User: My target is a TonB C-terminal domain-containing protein from Hymenobacter: MLPRFWQQTDTARRRESHQFYHFINSQLKYPGNTLRAGIDGILYVHLTIAATGAVSQAMIKRRELKAEGGEDSYAEKGYADLDAEVLRVARFLRFQPNGAATDTITIAYRFRMQ

My starting design is an 86-residue minibinder: SDGVNVMLIDYDKDLSKILKEAIKEVRKSGKELTVSNVFKEFKKRVEEFEKESGISLNSSKAFLKAYIRLFLRRHFGEVKEGEESQ

Predicted structure:
Amino acid sequence: MLPRFWQQTDTARRRESHQFYHFINSQLKYPGNTLRAGIDGILYVHLTIAATGAVSQAMIKRRELKAEGGEDSYAEKGYADLDAEVLRVARFLRFQPNGAATDTITIAYRFRMQ
Amino acid sequence: SDGVNVMLIDYDKDLSKILKEAIKEVRKSGKELTVSNVFKEFKKRVEEFEKESGISLNSSKAFLKAYIRLFLRRHFGEVKEGEESQ
């Protein structure tokens, strides 16, 4: 169960956000087609968090991605695979129950490749 | 106040540093900057990092070679495969 870091401020938010970061890095695998296409940038994901802590909905909100230095033939598949991987990992997210209303948050995944 | 939470997924944090060191060693040794030559140094250094840090870099052979190709293309404009990729 991950803490609801977006409900915190200051030191608590930093500490709790680090737990979320650690989880994402343990689960998210940069897709091979995405790498071959040289795609990186920012992918915005909108999450709906139920009172139970489950992610009831996850969707791509916005894409600020570009392909550079890679193989163009992989671009279409590379973009699709990155969307799919981020949404796949969202299905494994479990946050602490809060017993109240549904929360919504937006996560900006910044993929930096050199 | 805003609803956006930024998460940095930075494969460059450790891998790019290790790759730059591997490339430097290939050049220092007088070897051609090919995927094959770079991979030998890169793989060794990745394995050393994982052993020393306890951090997995998710480093299959195919992934590491693809990472080298992207780096070489972006920074040197071309990719030479070398003998092992033939």

Where do they meet?

Expert: Every structure and binding outcome here is a computed prediction, with no experimental measurement behind it. The binder's first strand pairs with a target strand at Ala108 and Arg110. Its third helix lies across target Leu35, Gly38, Gly69 and Met113.

User: Would you expect Asp12Val to help this binder engage the target?

Expert: No, predicted engagement seems unaffected. In the binder's first helix, aspartate rests against target Arg112, whereas valine meets Met113. The trade appears even, so the starting design remains the baseline.

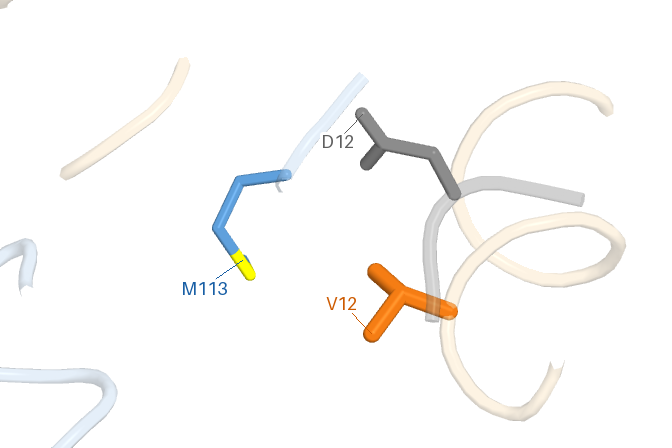
Asp12Val near target Met113, with the old binder overlaid on the new pose, the old side chain gray, the new one orange and target residues blue. In every panel, a dashed line is a polar contact in that particular model; the text counts only contacts that most of the models share.

User: Should I prioritize Ile9Tyr when choosing which binders to make?

Expert: There is no particular reason to; predicted binding is unchanged. On the binder's strand, tyrosine swaps isoleucine's contact with target Tyr109 for Asn25, Leu28 and Phe111. Backbone pairing with target Arg110 survives, and the baseline stands.

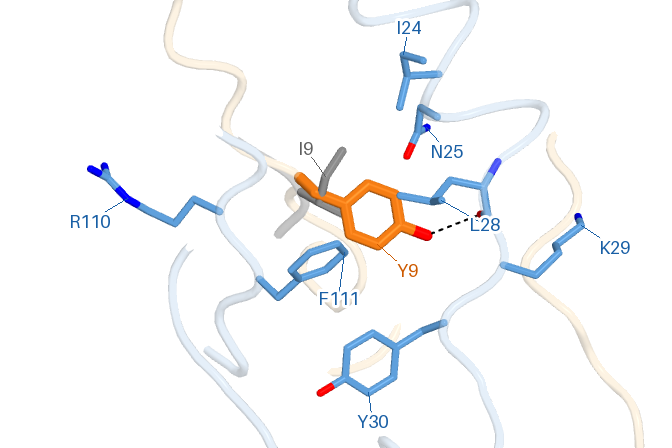
Ile9Tyr among target Asn25, Leu28, Arg110 and Phe111.

User: Does Ala66Tyr+Tyr67Phe+Arg73Gln make it bind better?

Expert: No, it is predicted to bind far worse. The original third-helix residues cover target Leu35, Met113 and Gly69. The mutant cannot be placed reliably, so there are no new contacts to interpret, and no single substitution can be blamed.

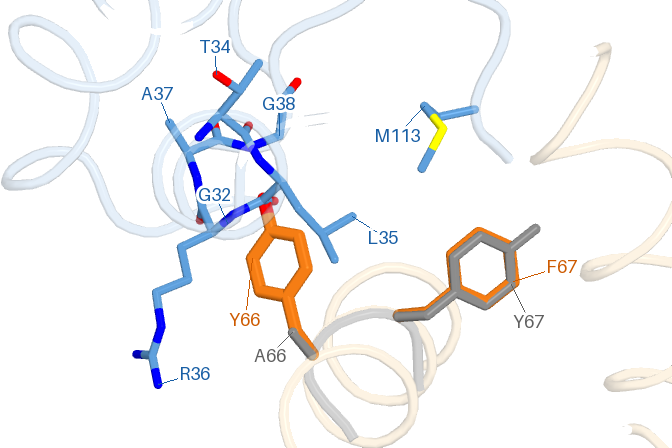
Ala66Tyr and Tyr67Phe overlaid on the earlier pose, near target Leu35, Arg36 and Met113.

User: For Arg74Tyr, which way does binding move?

Expert: Downward: predicted binding deteriorates. Binder Arg74 forms a salt bridge with target Asp40 and hydrogen bonds to the backbone of target Gly38 and Glu68. Losing the positive charge plausibly matters, though the mutant's placement is too uncertain to confirm that.

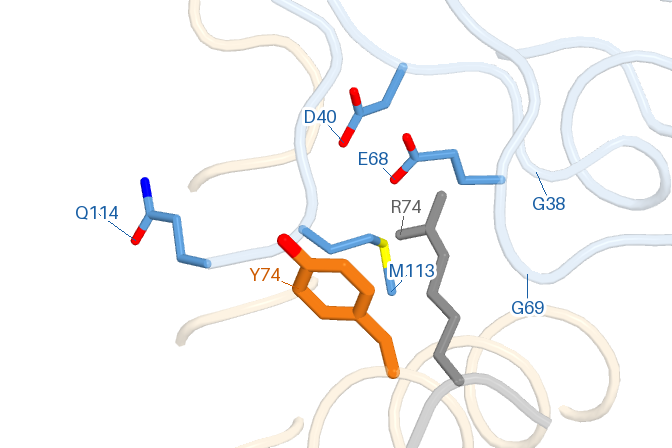
Arg74Tyr with target Gly38, Asp40 and Glu68.

User: Would you expect Arg73Lys to help?

Expert: No, modelled engagement is about the same. Both long, positive side chains lean on target Gly69, so they seem interchangeable here. The baseline keeps arginine.

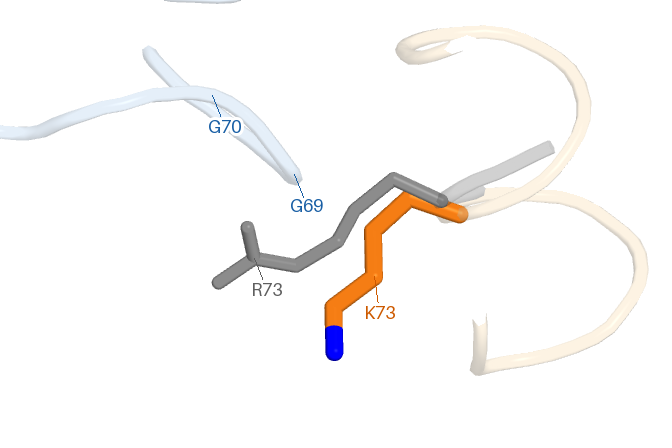
Arg73Lys beside target Gly69 and Gly70.

User: Should I prioritize Leu70Val?

Expert: Yes, predicted binding rises. Valine keeps leucine's contacts with target Gly38 and Gly69 and adds Met113, while binder Arg74 settles against target Glu68. A shorter hydrophobic side chain may let the third helix fit these loops more snugly. This mutant becomes the baseline.

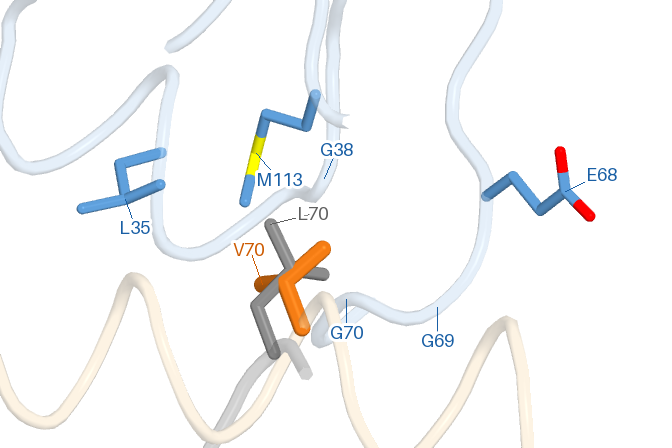
Leu70Val among target Gly38, Gly69 and Met113.

User: Does Ala66Met make it bind better?

Expert: No, it is expected to bind worse. Alanine touches target Leu35, and methionine also reaches Arg36. However, binder Asp10 loses its salt bridge to target Arg110, which may outweigh the added contact.

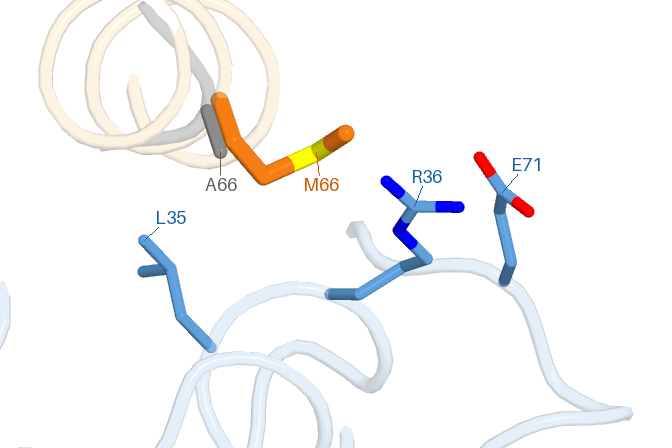
Ala66Met near target Leu35, Arg36 and Glu71.

User: For Arg74Lys, what is the direction of any change?

Expert: Downward: computed binding weakens. Lysine retains the salt bridge to target Asp40 but loses arginine's hydrogen bonds to the backbone of target Gly38, Glu68 and Met113. Binder Val70 also parts from target Gly38. Charge alone appears insufficient here.

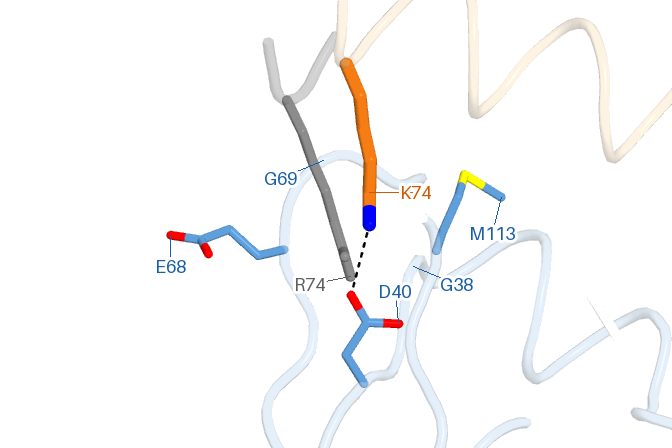
Arg74Lys with target Gly38, Asp40, Glu68 and Gly69.

User: Would you expect Asp12His+Ala66Met+Arg74Lys to help?

Expert: Yes, it is predicted to help, and it becomes the baseline. Where binder Asp12 only grazes the target, histidine nestles against its Tyr30, Phe111, Arg112 and Met113. Binder Met66 again spans target Leu35 and Arg36. Binder Lys74 pairs with target Asp40 and this time also hydrogen bonds to the backbone of Gly38 and Glu68.

Two of these substitutions are unfavorable alone. Histidine's ring may compensate by suiting the aromatic patch, or the three may seat the binder differently together. Without a mutant carrying only Asp12His, the credit belongs to the combination.

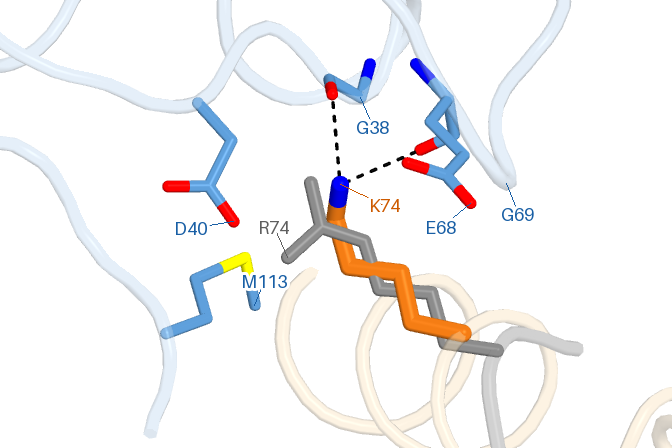
Arg74Lys within the triple mutant, near target Gly38, Asp40, Glu68 and Met113.

User: Should I prioritize Ser1Arg+Asp2Glu+Lys20Tyr?

Expert: No, predicted binding falls sharply. Binder Ser1 and Lys20 hydrogen bond with target Thr104 and Gln114, respectively, and their replacements find no lasting partner. Position 2 stays marginal. Binder His75 also loses a hydrogen bond to target Met113. These losses may add up, but their shares cannot be separated.

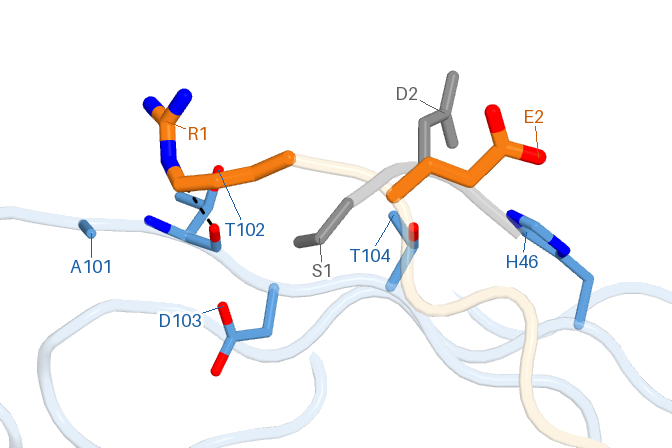
Ser1Arg and Asp2Glu near target His46, Asp103 and Thr104.

User: Does Phe71Trp make it bind better?

Expert: Yes, predicted binding goes up. From the third helix, phenylalanine touches target Met113, while tryptophan covers both Met113 and Gln114. The broader ring probably shelters the target's tail better, despite the loss of binder His75's hydrogen bond to target Met113. Trp71 joins the baseline.

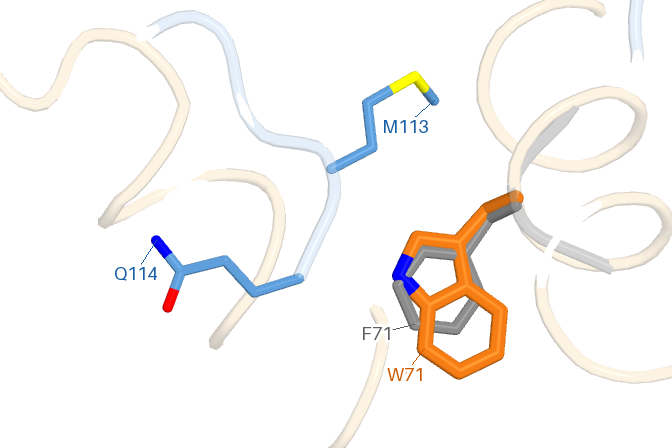
Phe71Trp beside target Met113 and Gln114.

User: For Asn5Glu+Leu8Val+Tyr11Pro, which way does binding move?

Expert: Steeply downward in the prediction. Binder position 5 loses backbone pairing with target Thr106, and position 8 loses contact with target Ala108. Position 11 gives up target Tyr30 and its hydrogen bonds to Leu28 and Arg110. Proline has neither a backbone amide hydrogen nor tyrosine's hydroxyl, so it could help fray the strand pairing, but its effect is not isolated.

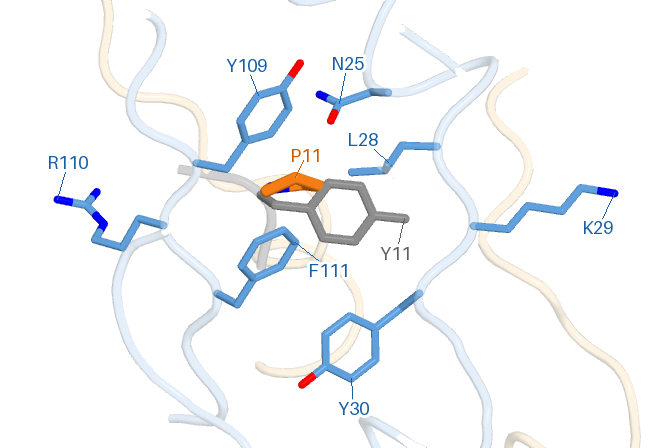
Tyr11Pro among target Leu28, Tyr30, Arg110 and Phe111.

User: Would you expect Ile9Tyr to help on the current baseline?

Expert: No, here it is predicted to hinder engagement. Isoleucine sits against target Phe20, Tyr21 and Tyr109; tyrosine keeps Tyr109 but shifts toward Ile24, Asn25 and Leu28. Hydrogen bonds from binder Tyr11 to target Leu28 and binder Asp14 to target Tyr21 disappear. Since this substitution is neutral in the starting design, its cost probably depends on the surrounding contacts it disturbs.

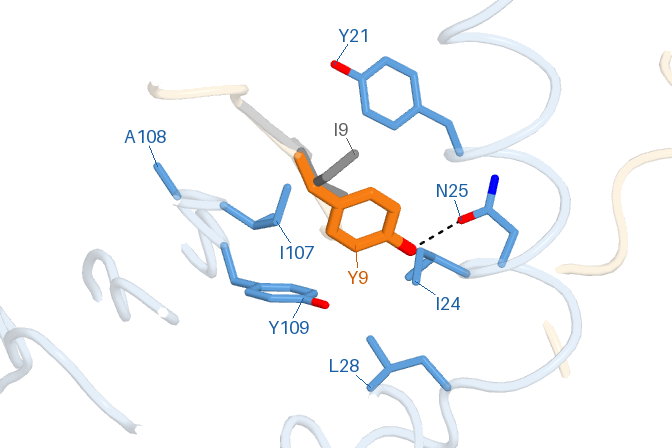
Ile9Tyr among target Tyr21, Ile24, Asn25, Leu28 and Tyr109.

User: Should I prioritize Tyr67Trp?

Expert: No, expected binding drops a long way. Tyrosine bridges target Leu35 and Met113, while tryptophan holds only Met113. Binder Trp71 and Lys74 both lose that methionine, suggesting that the bulkier ring crowds its neighbors.

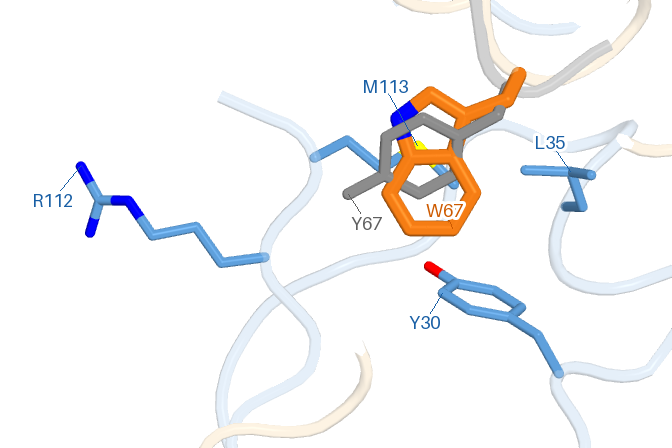
Tyr67Trp near target Tyr30, Leu35 and Met113.

User: Does Glu48Lys make it bind better?

Expert: No, predicted binding stays about the same. Neither residue makes lasting contact with the target from the second helix, which may be why the charge reversal is tolerated. The baseline is unchanged.

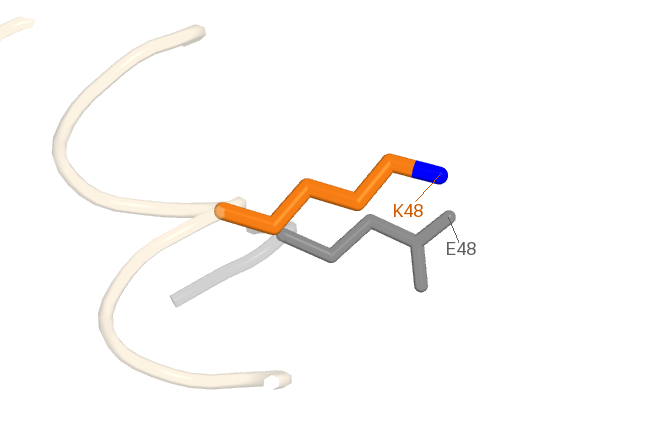
Glu48Lys, with no target residue close enough to draw.

User: For Ile18Ala, what is the direction of any change?

Expert: There is no clear shift in computed binding. This first-helix position has no persistent target partner before or after the side chain is trimmed. The baseline keeps isoleucine.

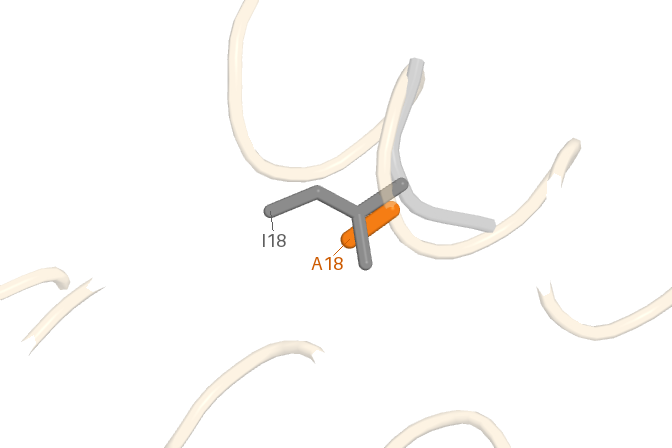
Ile18Ala, with no target residue within drawing range.

User: Would you expect Ser56Ala+Phe63Leu+Val70Gly to help?

Expert: No, it is predicted to hinder engagement severely. Binder Ser56 only brushes target Asn25, but binder Phe63 and Val70 together cover target Tyr30, Leu35 and Met113. Shrinking them removes hydrophobic surface, and glycine can loosen a helix. That explanation is tentative, because the mutant has no dependable pose and the substitutions come together.

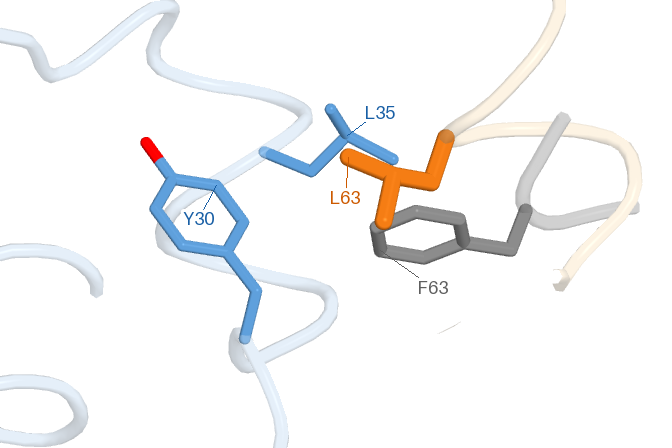
Phe63Leu beside target Tyr30 and Leu35.

User: Should I prioritize Lys20Arg?

Expert: There is no particular reason to; modelled binding is essentially unchanged. Arginine keeps lysine's contact with target Gln114 and adds a hydrogen bond to its backbone, as does binder Trp71. The contacts do not explain why this brings no gain. Lysine stays.

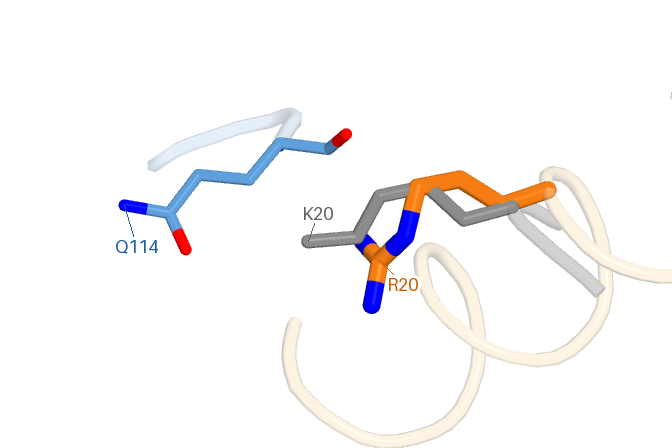
Lys20Arg beside target Gln114.

User: Which design comes out best overall?

Expert: The one carrying Asp12His+Ala66Met+Leu70Val+Phe71Trp+Arg74Lys, which is predicted to bind far better than the start and has a confidently modelled interface: SDGVNVMLIDYHKDLSKILKEAIKEVRKSGKELTVSNVFKEFKKRVEEFEKESGISLNSSKAFLKMYIRVWLRKHFGEVKEGEESQ

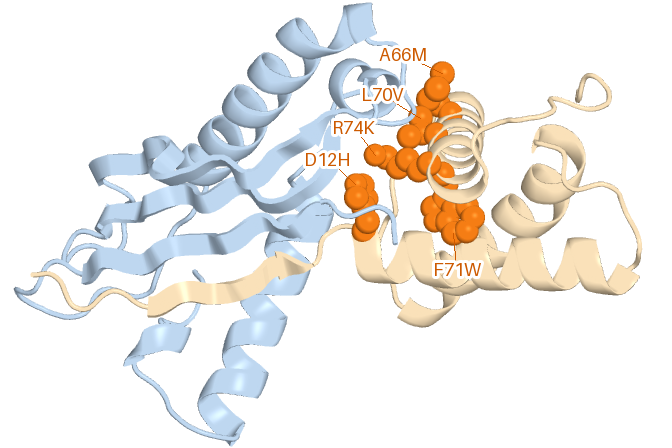
The whole final complex, with the target pale blue, the binder pale orange and side chains that differ from the start as orange spheres.

User: What does this target want from a binder?

Expert: The predictions favor a paired strand alongside a closely fitted helix. Binder residues 5 to 11 make backbone hydrogen bonds with target Thr106, Ala108 and Arg110, and the binder's hydrophobic Met7 and Ile9 meet target Phe20. Rings at binder positions 11 and 12 cover target Tyr30 and Phe111.

On the helix, the predictions favor binder Phe63, Tyr67 and a compact Val70 around target Leu35 and Met113, with a broad Trp71 over the target's tail. Position 74 does best with a positive side chain that reaches both target Asp40 and the nearby loop backbone. Binder Met66 and Lys74 are favored only in combination with His12.

They argue against tryptophan at 67, tyrosine at 74 and, in the refined interface, tyrosine at 9. They also disfavor combinations that disrupt strand pairing, strip the helix's hydrophobic face or remove the peripheral hydrogen bonds at positions 1 and 20. The substitutions away from the interface, at 18 and 48, offer no predicted gain.